# Design review: a minibinder for the ferric uptake regulation protein

Target, the bacterial ferric uptake regulation protein: MKKHSRTTTKATTTMVIKKAEKHCLDKGIRLTDPRRYVLEIMASATKPMVAYDVLDRLGKYLDNPKPPTAYRAIDFWVENGFIHRIESLNAYTLCREDHHHKGSQFLVCDDCGDVTETHLCHLPDALKSKAENNDFIVKGWNLELHGRCGDCTKTV

Starting binder, 89 residues: SRRARRIDERAFREIMRKYGDDYLLRGAGRDMLDAYVWLAERARRGEVTDEDIDDFLEWFEERLARSGARSDRRLFDDIRRYLEELRAA

Predicted complex (target, then binder):
């Protein structure tokens, strides 16, 4: 069954891997086999994946992989901006944008599980003001909006 | 060993009772708990080696070194004690 109608999933995976290869080359970083495989798994996914799902799929590439193998590779891609963690779902999703922001912003459909990444260039002023009024130094932020997507709204 | 397996089940139930539904468990703590659940499932099937336990404990230390939450420290201490008993059995 076609997941989320992605006939271009292989093309998307190829493009993501090419970007990762260029990124690693430009930074002088090794693109190890576990790192490559995890990114391929994430690029082919149509919904956010928990670490367990990534680990299970990693078993198709590595002999008996363990959680540290998967988590270290996931952490690498999160640090390099290719993968985002969605805290409310305890899950990870491929970054669909070409540049890295300090924060992550997602629209999560509670009905179907679809996640749409949005982009805010800076922390919204209302939140920035609250942090300043409390003498709080913001080092990062995450915004997750839970609701119902347009497709699911049309069915009710 | 049989003694290690019995300790695994009791410790697993206790850890899940204390931490399984903790909505404040996030980041490193959540990852450690999820990895422990994975390890426990494999240990039930005899698929865990001493090398696996060593790698898990090393990775948990790496994660804890970056965390400041006291609940992460408590979770790690509970998991570590149990895994060390299992390895020694």
């Amino acid at each position: 069954m076609k997941k989320h109608s992605r006939t271009t999933t292989k093309a998307t995976t190829t493009m993501v891997i090419k970007k990762a290869e260029k990124h690693c080359l430009d930074k002088g970083i090794r693109l190890t086999d576990p790192r490559r495989y995890v990114l391929e798994i994430m690029a082919s996914a149509t919904k956010p994946m928990v670490a367990y799902d990534v680990l299970d799929r990693l078993g198709k590439y590595l002999d008996n992989p363990k959680p540290p193998t998967a988590y270290r590779a996931i952490d690498f891609w999160v640090e390099n901006g290719f993968i985002h963690r969605i805290e409310s779902l305890n899950a990870y999703t491929l970054c669909r944008e070409d540049h890295h922001h300090k924060g992550s912003q997602f629209l999560v459909c509670d009905d179907c599980g679809d996640v749409t990444e949005t982009h805010l260039c800076h922390l919204p002023d209302a939140l920035k003001s609250k942090a300043e009024n409390n003498d709080f130094i913001v080092k990062g932020w995450n915004l997750e909006l839970h609701g119902r997507c347009g497709d699911c709204t049309k069915t009710v | 060993s049989r003694r290690a397996r019995r300790i695994d089940e009791r410790a697993f139930r206790e850890i899940m009772r204390k931490y399984g539904d903790d909505y404040l468990l996030r980041g490193a703590g959540r990852d450690m708990l999820d990895a422990y659940v994975w390890l426990a499932e494999r240990a039930r099937r005899g698929e865990v080696t001493d090398e696996d336990i060593d790698d898990f404990l090393e990775w948990f230390e790496e994660r804890l070194a970056r965390s400041g939450a006291r609940s992460d420290r408590r979770l790690f201490d509970d998991i570590r004690r149990y895994l060390e008993e299992l390895r020694a059995a």

The site combines a ring-rich patch of the target (Tyr52, Pro67, Pro68 and Tyr71) with charged and polar neighbours, including Lys66, Arg72, Asp75, Arg85 and Asn90. The binder meets it with helices 2 and 3, laying Trp38, Phe56 and Trp59 against the patch and forming salt bridges around it. Every structure and binding outcome here is computed, and none has been measured.

## 1. R26Y

Adding R26Y to the binder should make binding about the same. This loop position only grazes the target's Glu87, as arginine or as tyrosine, so there is probably little to gain or lose. The starting design remains the template, the best design so far and the basis for the next mutant.

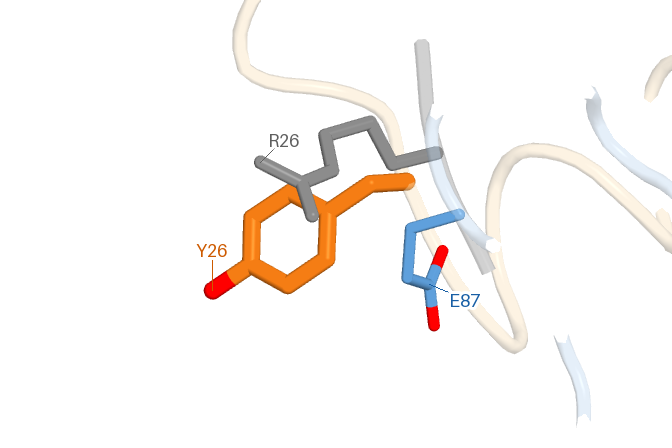
R26Y beside the target's Glu87, with the old side chain in gray, the new one in orange and target residues in blue. Throughout, dashed lines are the polar contacts of just the one model drawn; only those that persist from model to model count as bonds in the text.

## 2. R26N and D31F

The affinity of the R26N and D31F mutant is predicted to sink far below the template's. The binder's Asp31, on helix 2, rests against the target's Tyr71 and pairs with its Arg85, whereas the mutant cannot be placed reliably. Trading that small acid for a bulky, uncharged ring is the likelier cause, though the two mutations are not separated. Neither is kept.

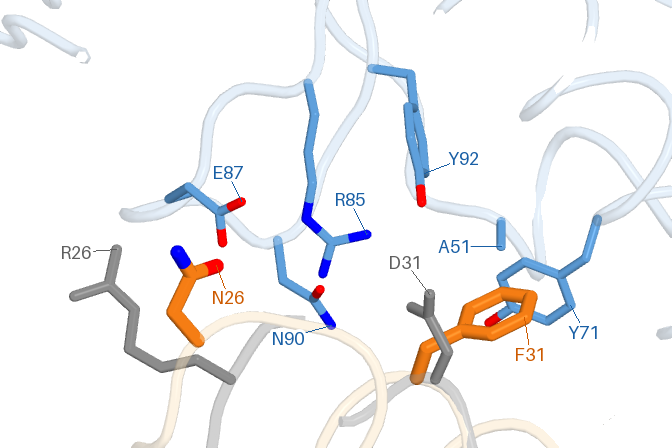
R26N and D31F laid onto the template's pose, with the target's Ala51, Tyr71, Arg85, Glu87, Asn90 and Tyr92.

## 3. E62K

The binder is modified through E62K, and its predicted affinity falls sharply. Glu62, on helix 3, forms a salt bridge with the target's Arg72, which lysine cannot do. That loss may contribute, but no dependable bound structure emerges to show what goes wrong. The template is unchanged.

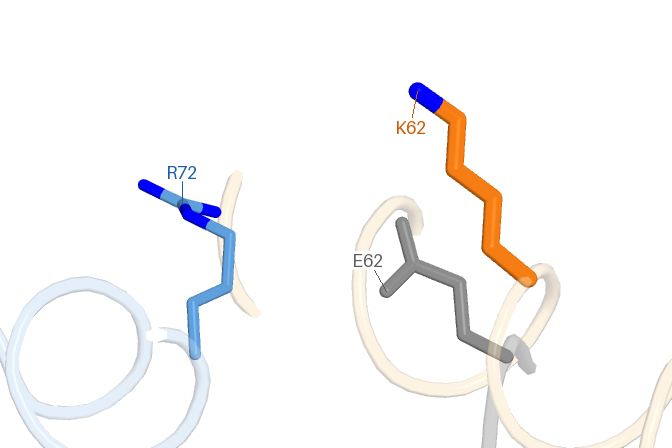
E62K with the target's Arg72.

## 4. R42Q

Adding R42Q should make binding tighter. Neither arginine nor glutamine at this helix 2 position holds a stable contact with the target here, so the contacts do not explain the gain. One possibility is that shedding a positive charge helps near a site with several basic residues. This mutant becomes the template.

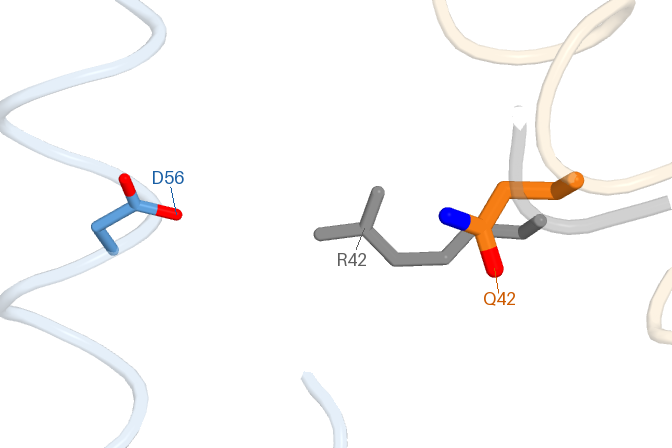
R42Q with the target's Asp56.

## 5. R30Y and D31V

With R30Y and D31V, affinity is expected to drop far below the template's. On helix 2, Arg30 lies against the target's Asn90, while Asp31 touches the target's Tyr71, pairs with its Arg85 and hydrogen-bonds to its Tyr92. The mutant has no convincing placement. Valine can make neither polar interaction and is a poor helix former, although R30Y may share the blame. Both are dropped.

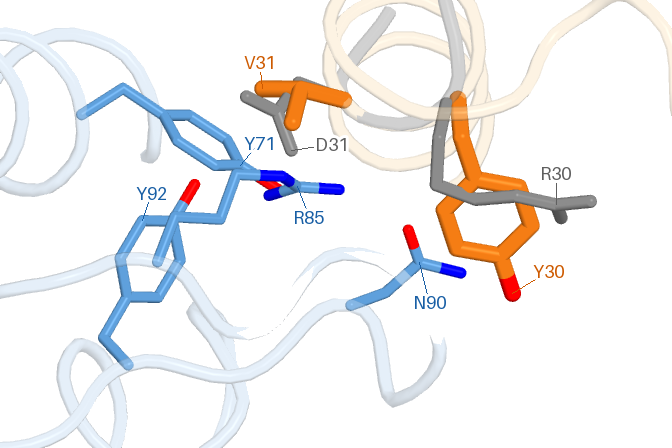
R30Y and D31V with the target's Tyr71, Arg85, Asn90 and Tyr92.

## 6. D31E

D31E lengthens a binder side chain by one carbon, and computed affinity falls steeply. Glutamate keeps aspartate's contacts with the target's Tyr71, Arg85 and Tyr92, but also comes close to its Asp75. Repulsion between the two acids plausibly accounts for the loss, suggesting that reach matters here as well as charge. The template keeps Asp31.

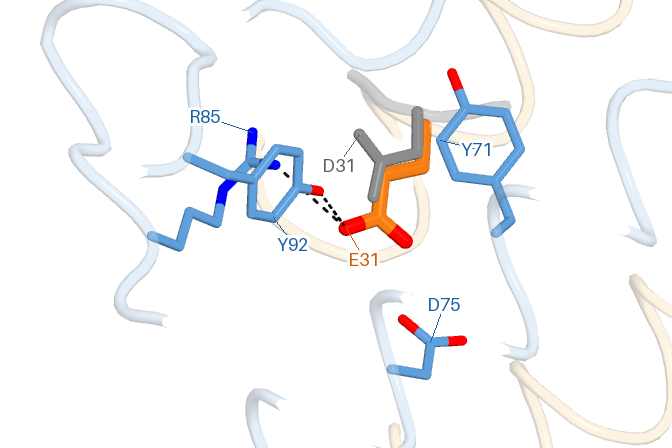
D31E among the target's Tyr71, Asp75, Arg85 and Tyr92.

## 7. D55L

Introducing D55L should leave binding much as it is. Asp55, on helix 3, touches the target's Pro68 and pairs with its Arg72. Leucine gives up the salt bridge and leans on the target's Lys66 and Pro68, while the binder's Asp31 loses its hydrogen bond to the target's Tyr92. Nonpolar packing may offset the polar losses. The mutation is not carried forward.

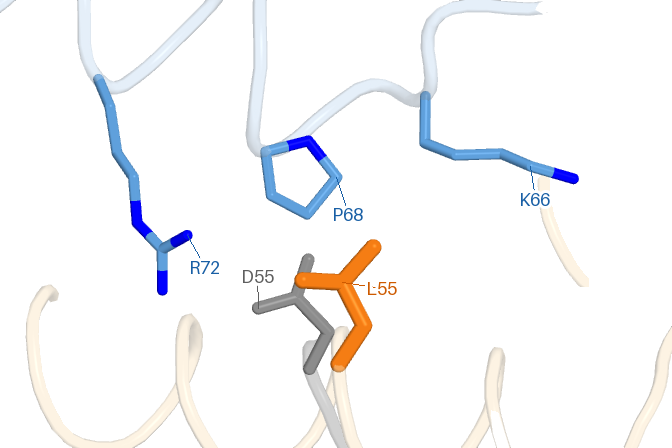
D55L with the target's Lys66, Pro68 and Arg72.

## 8. D34S

The D34S mutant's affinity is predicted to sink below the template's. Asp34, on helix 2, sits against the target's Tyr52 and makes a backbone hydrogen bond with it. Serine loses both contacts and only brushes the target's Tyr71, probably because it is too short to take aspartate's place. The template retains Asp34.

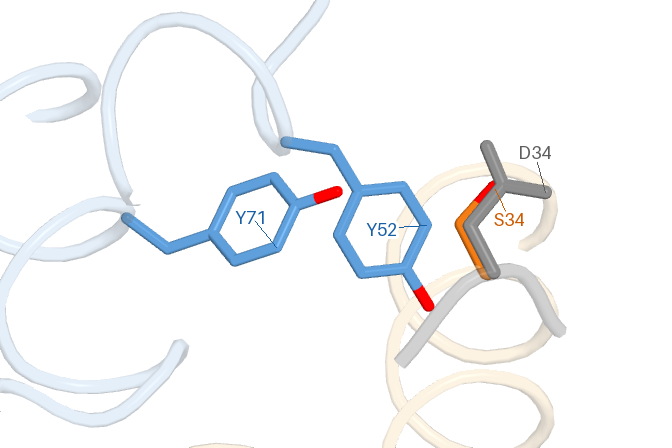
D34S with the target's Tyr52 and Tyr71.

## 9. F60L and E62R

The binder is modified through F60L and E62R, and its predicted affinity rises. Position 60, on helix 3, makes no lasting target contact before or after. Arg62 makes none either, giving up glutamate's salt bridge to the target's Arg72. Elsewhere, the binder's loop residue Glu47 now meets the target's Asn64.

These contacts do not clearly explain the gain, and neither mutation can be credited alone. Set beside E62K, the result suggests that this salt bridge is dispensable and that a positive charge is tolerated in some settings. Both mutations join R42Q in the template.

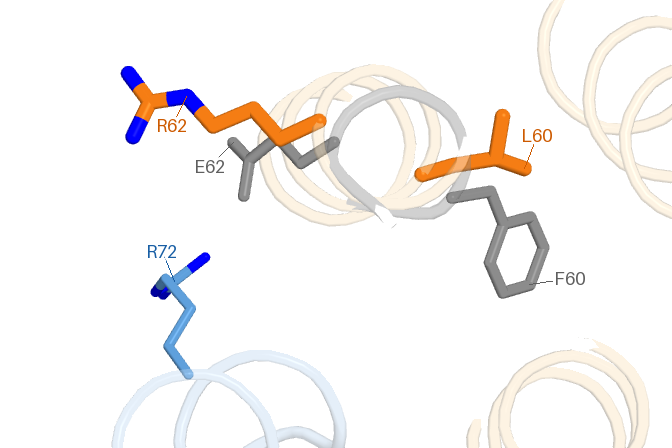
F60L and E62R with the target's Arg72.

## 10. D31E

Adding D31E to the updated template should make binding weaker. Glutamate holds on to the target's Tyr71 and Arg85 and adds a hydrogen bond to its Tyr92. The binder's Gly27 gains a backbone hydrogen bond to the target's Glu87, while the binder's Glu47 leaves the target's Asn64. The longer acid again approaches the target's Asp75, and that repulsion appears to outweigh the new bonds. The template stays as it is.

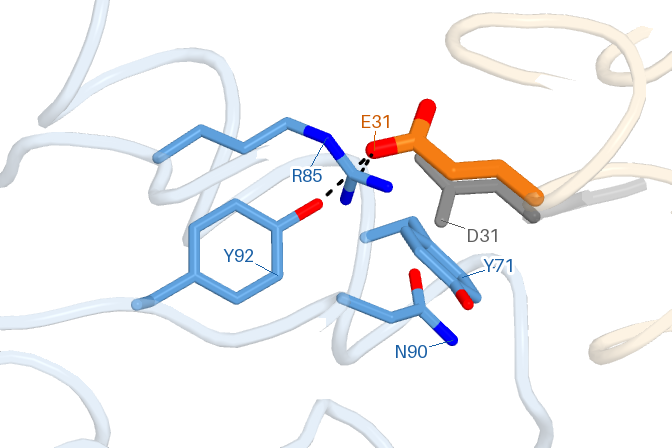
D31E with the target's Tyr71, Arg85, Asn90 and Tyr92.

## 11. W59F

The W59F mutant's affinity is expected to stay level with the template's. Both rings at this helix 3 position lie against the target's Pro68 and Tyr71, and the binder's Leu39 picks up a contact with the target's Pro67. A smaller nonpolar ring seems to be enough. With no clear gain, the template keeps Trp59.

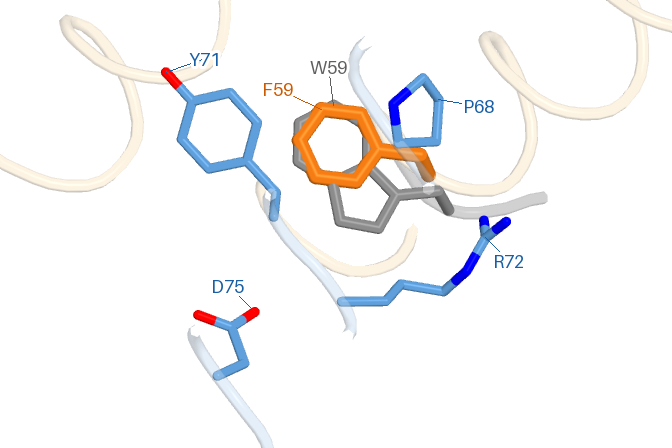
W59F with the target's Pro68, Tyr71, Arg72 and Asp75.

## 12. D55G

The binder takes on D55G, and its modelled affinity falls a long way. The salt bridge from Asp55 to the target's Arg72 gives way to a backbone hydrogen bond, and the binder's Arg62 now sits near that same positive residue. Since leucine loses the bridge at no evident cost, the likelier causes are this repulsion and glycine itself, which destabilizes helices and has no side chain to pack. The mutation is dropped.

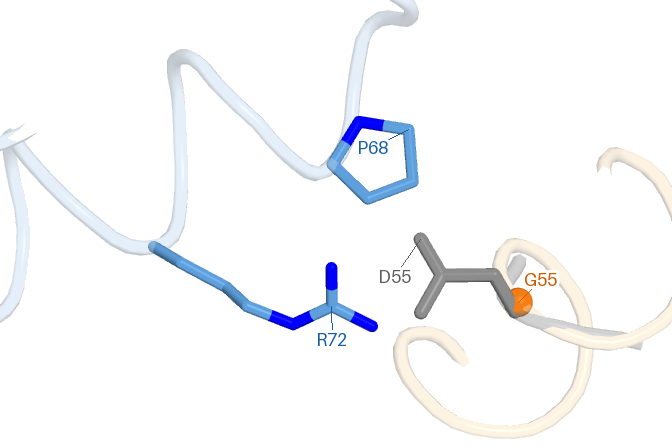
D55G with the target's Pro68 and Arg72.

## 13. R26A and R63V

Adding R26A and R63V should make binding much weaker. In the template, Arg26 has no persistent target contact, whereas Arg63, on helix 3, pairs with the target's Asp75. The mutant's position on the target is uncertain. Losing that pair and putting a beta-branched residue in a helix is the more plausible cause, but R63V is not tested alone. Neither mutation is kept.

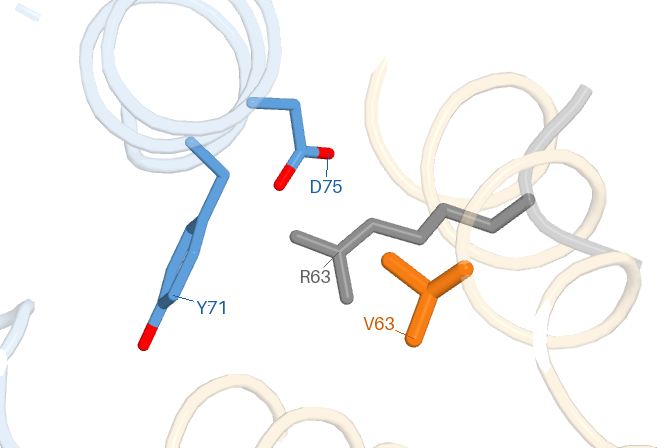
R63V with the target's Tyr71 and Asp75.

## 14. W59Y

The W59Y mutant's predicted affinity sinks far below the template's. The binder's Trp59 covers the target's Pro68 and Tyr71, but tyrosine yields no reliable complex. Because phenylalanine is tolerated, suspicion falls on the hydroxyl, which might be crowded or buried without a partner. The template is unchanged.

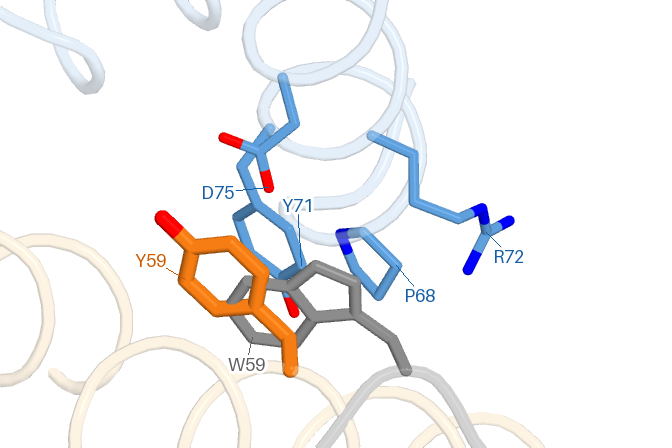
W59Y with the target's Pro68, Tyr71, Arg72 and Asp75.

## 15. W38M

The binder is modified through W38M, and its computed affinity rises. Trp38, on helix 2, contacts the target's Ala51, Tyr52, Pro67 and Tyr71. Methionine exchanges Pro67 for the target's Leu55 and keeps the rest. The binder's Leu39 takes over the Pro67 contact, and its Arg30 settles against the target's Asn90. A flexible nonpolar chain may fit this surface better than a rigid indole. The mutation is kept.

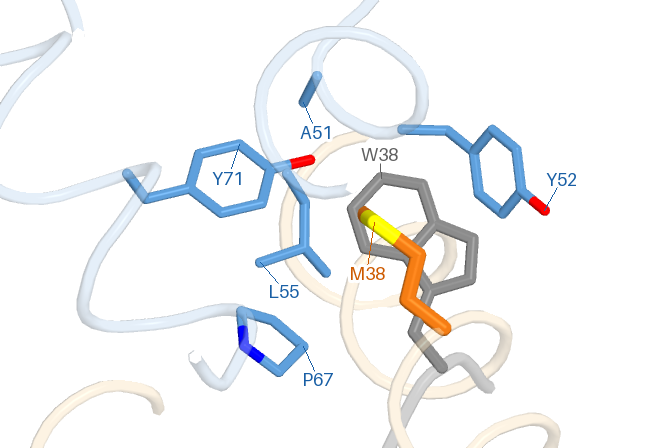
W38M with the target's Ala51, Tyr52, Leu55, Pro67 and Tyr71.

## The final design

The best design overall carries W38M, R42Q, F60L and E62R: SRRARRIDERAFREIMRKYGDDYLLRGAGRDMLDAYVMLAEQARRGEVTDEDIDDFLEWLERRLARSGARSDRRLFDDIRRYLEELRAA

It is predicted to bind far better than the starting design, and its interface is modelled with confidence. In this complex, the binder's Gln42 does reach the target, hydrogen-bonding to the backbone of Pro65 and resting against Lys66.

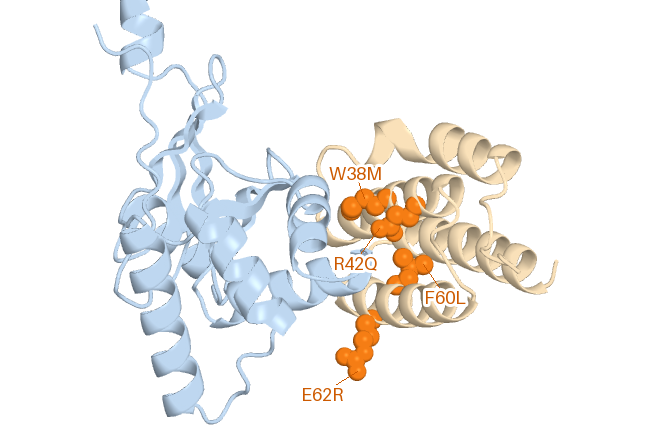
The final complex, with the target in pale blue, the binder in pale orange and the side chains changed by W38M, R42Q, F60L and E62R as orange spheres.

## What this target wants

On binder helix 2, the predictions favor aspartate at 31, which reaches the target's Arg85 while staying clear of its Asp75. They prefer aspartate to serine at 34, glutamine to arginine at 42, and methionine to tryptophan at 38, against the target's Tyr52, Leu55 and Tyr71.

On helix 3, they favor tryptophan or phenylalanine at 59, over the target's Pro68 and Tyr71, and probably arginine at 63, opposite its Asp75. Binder position 55 accepts aspartate or leucine, and Leu60 and Arg62 are supported only as a pair. The binder's Asp52 and Phe56 meet the target's Lys66 and Pro68 respectively, but no alternatives are tested.

The predictions argue against glutamate at binder position 31, and probably against nonpolar residues there too. They also disfavor glycine at 55, tyrosine at 59 and lysine on its own at 62.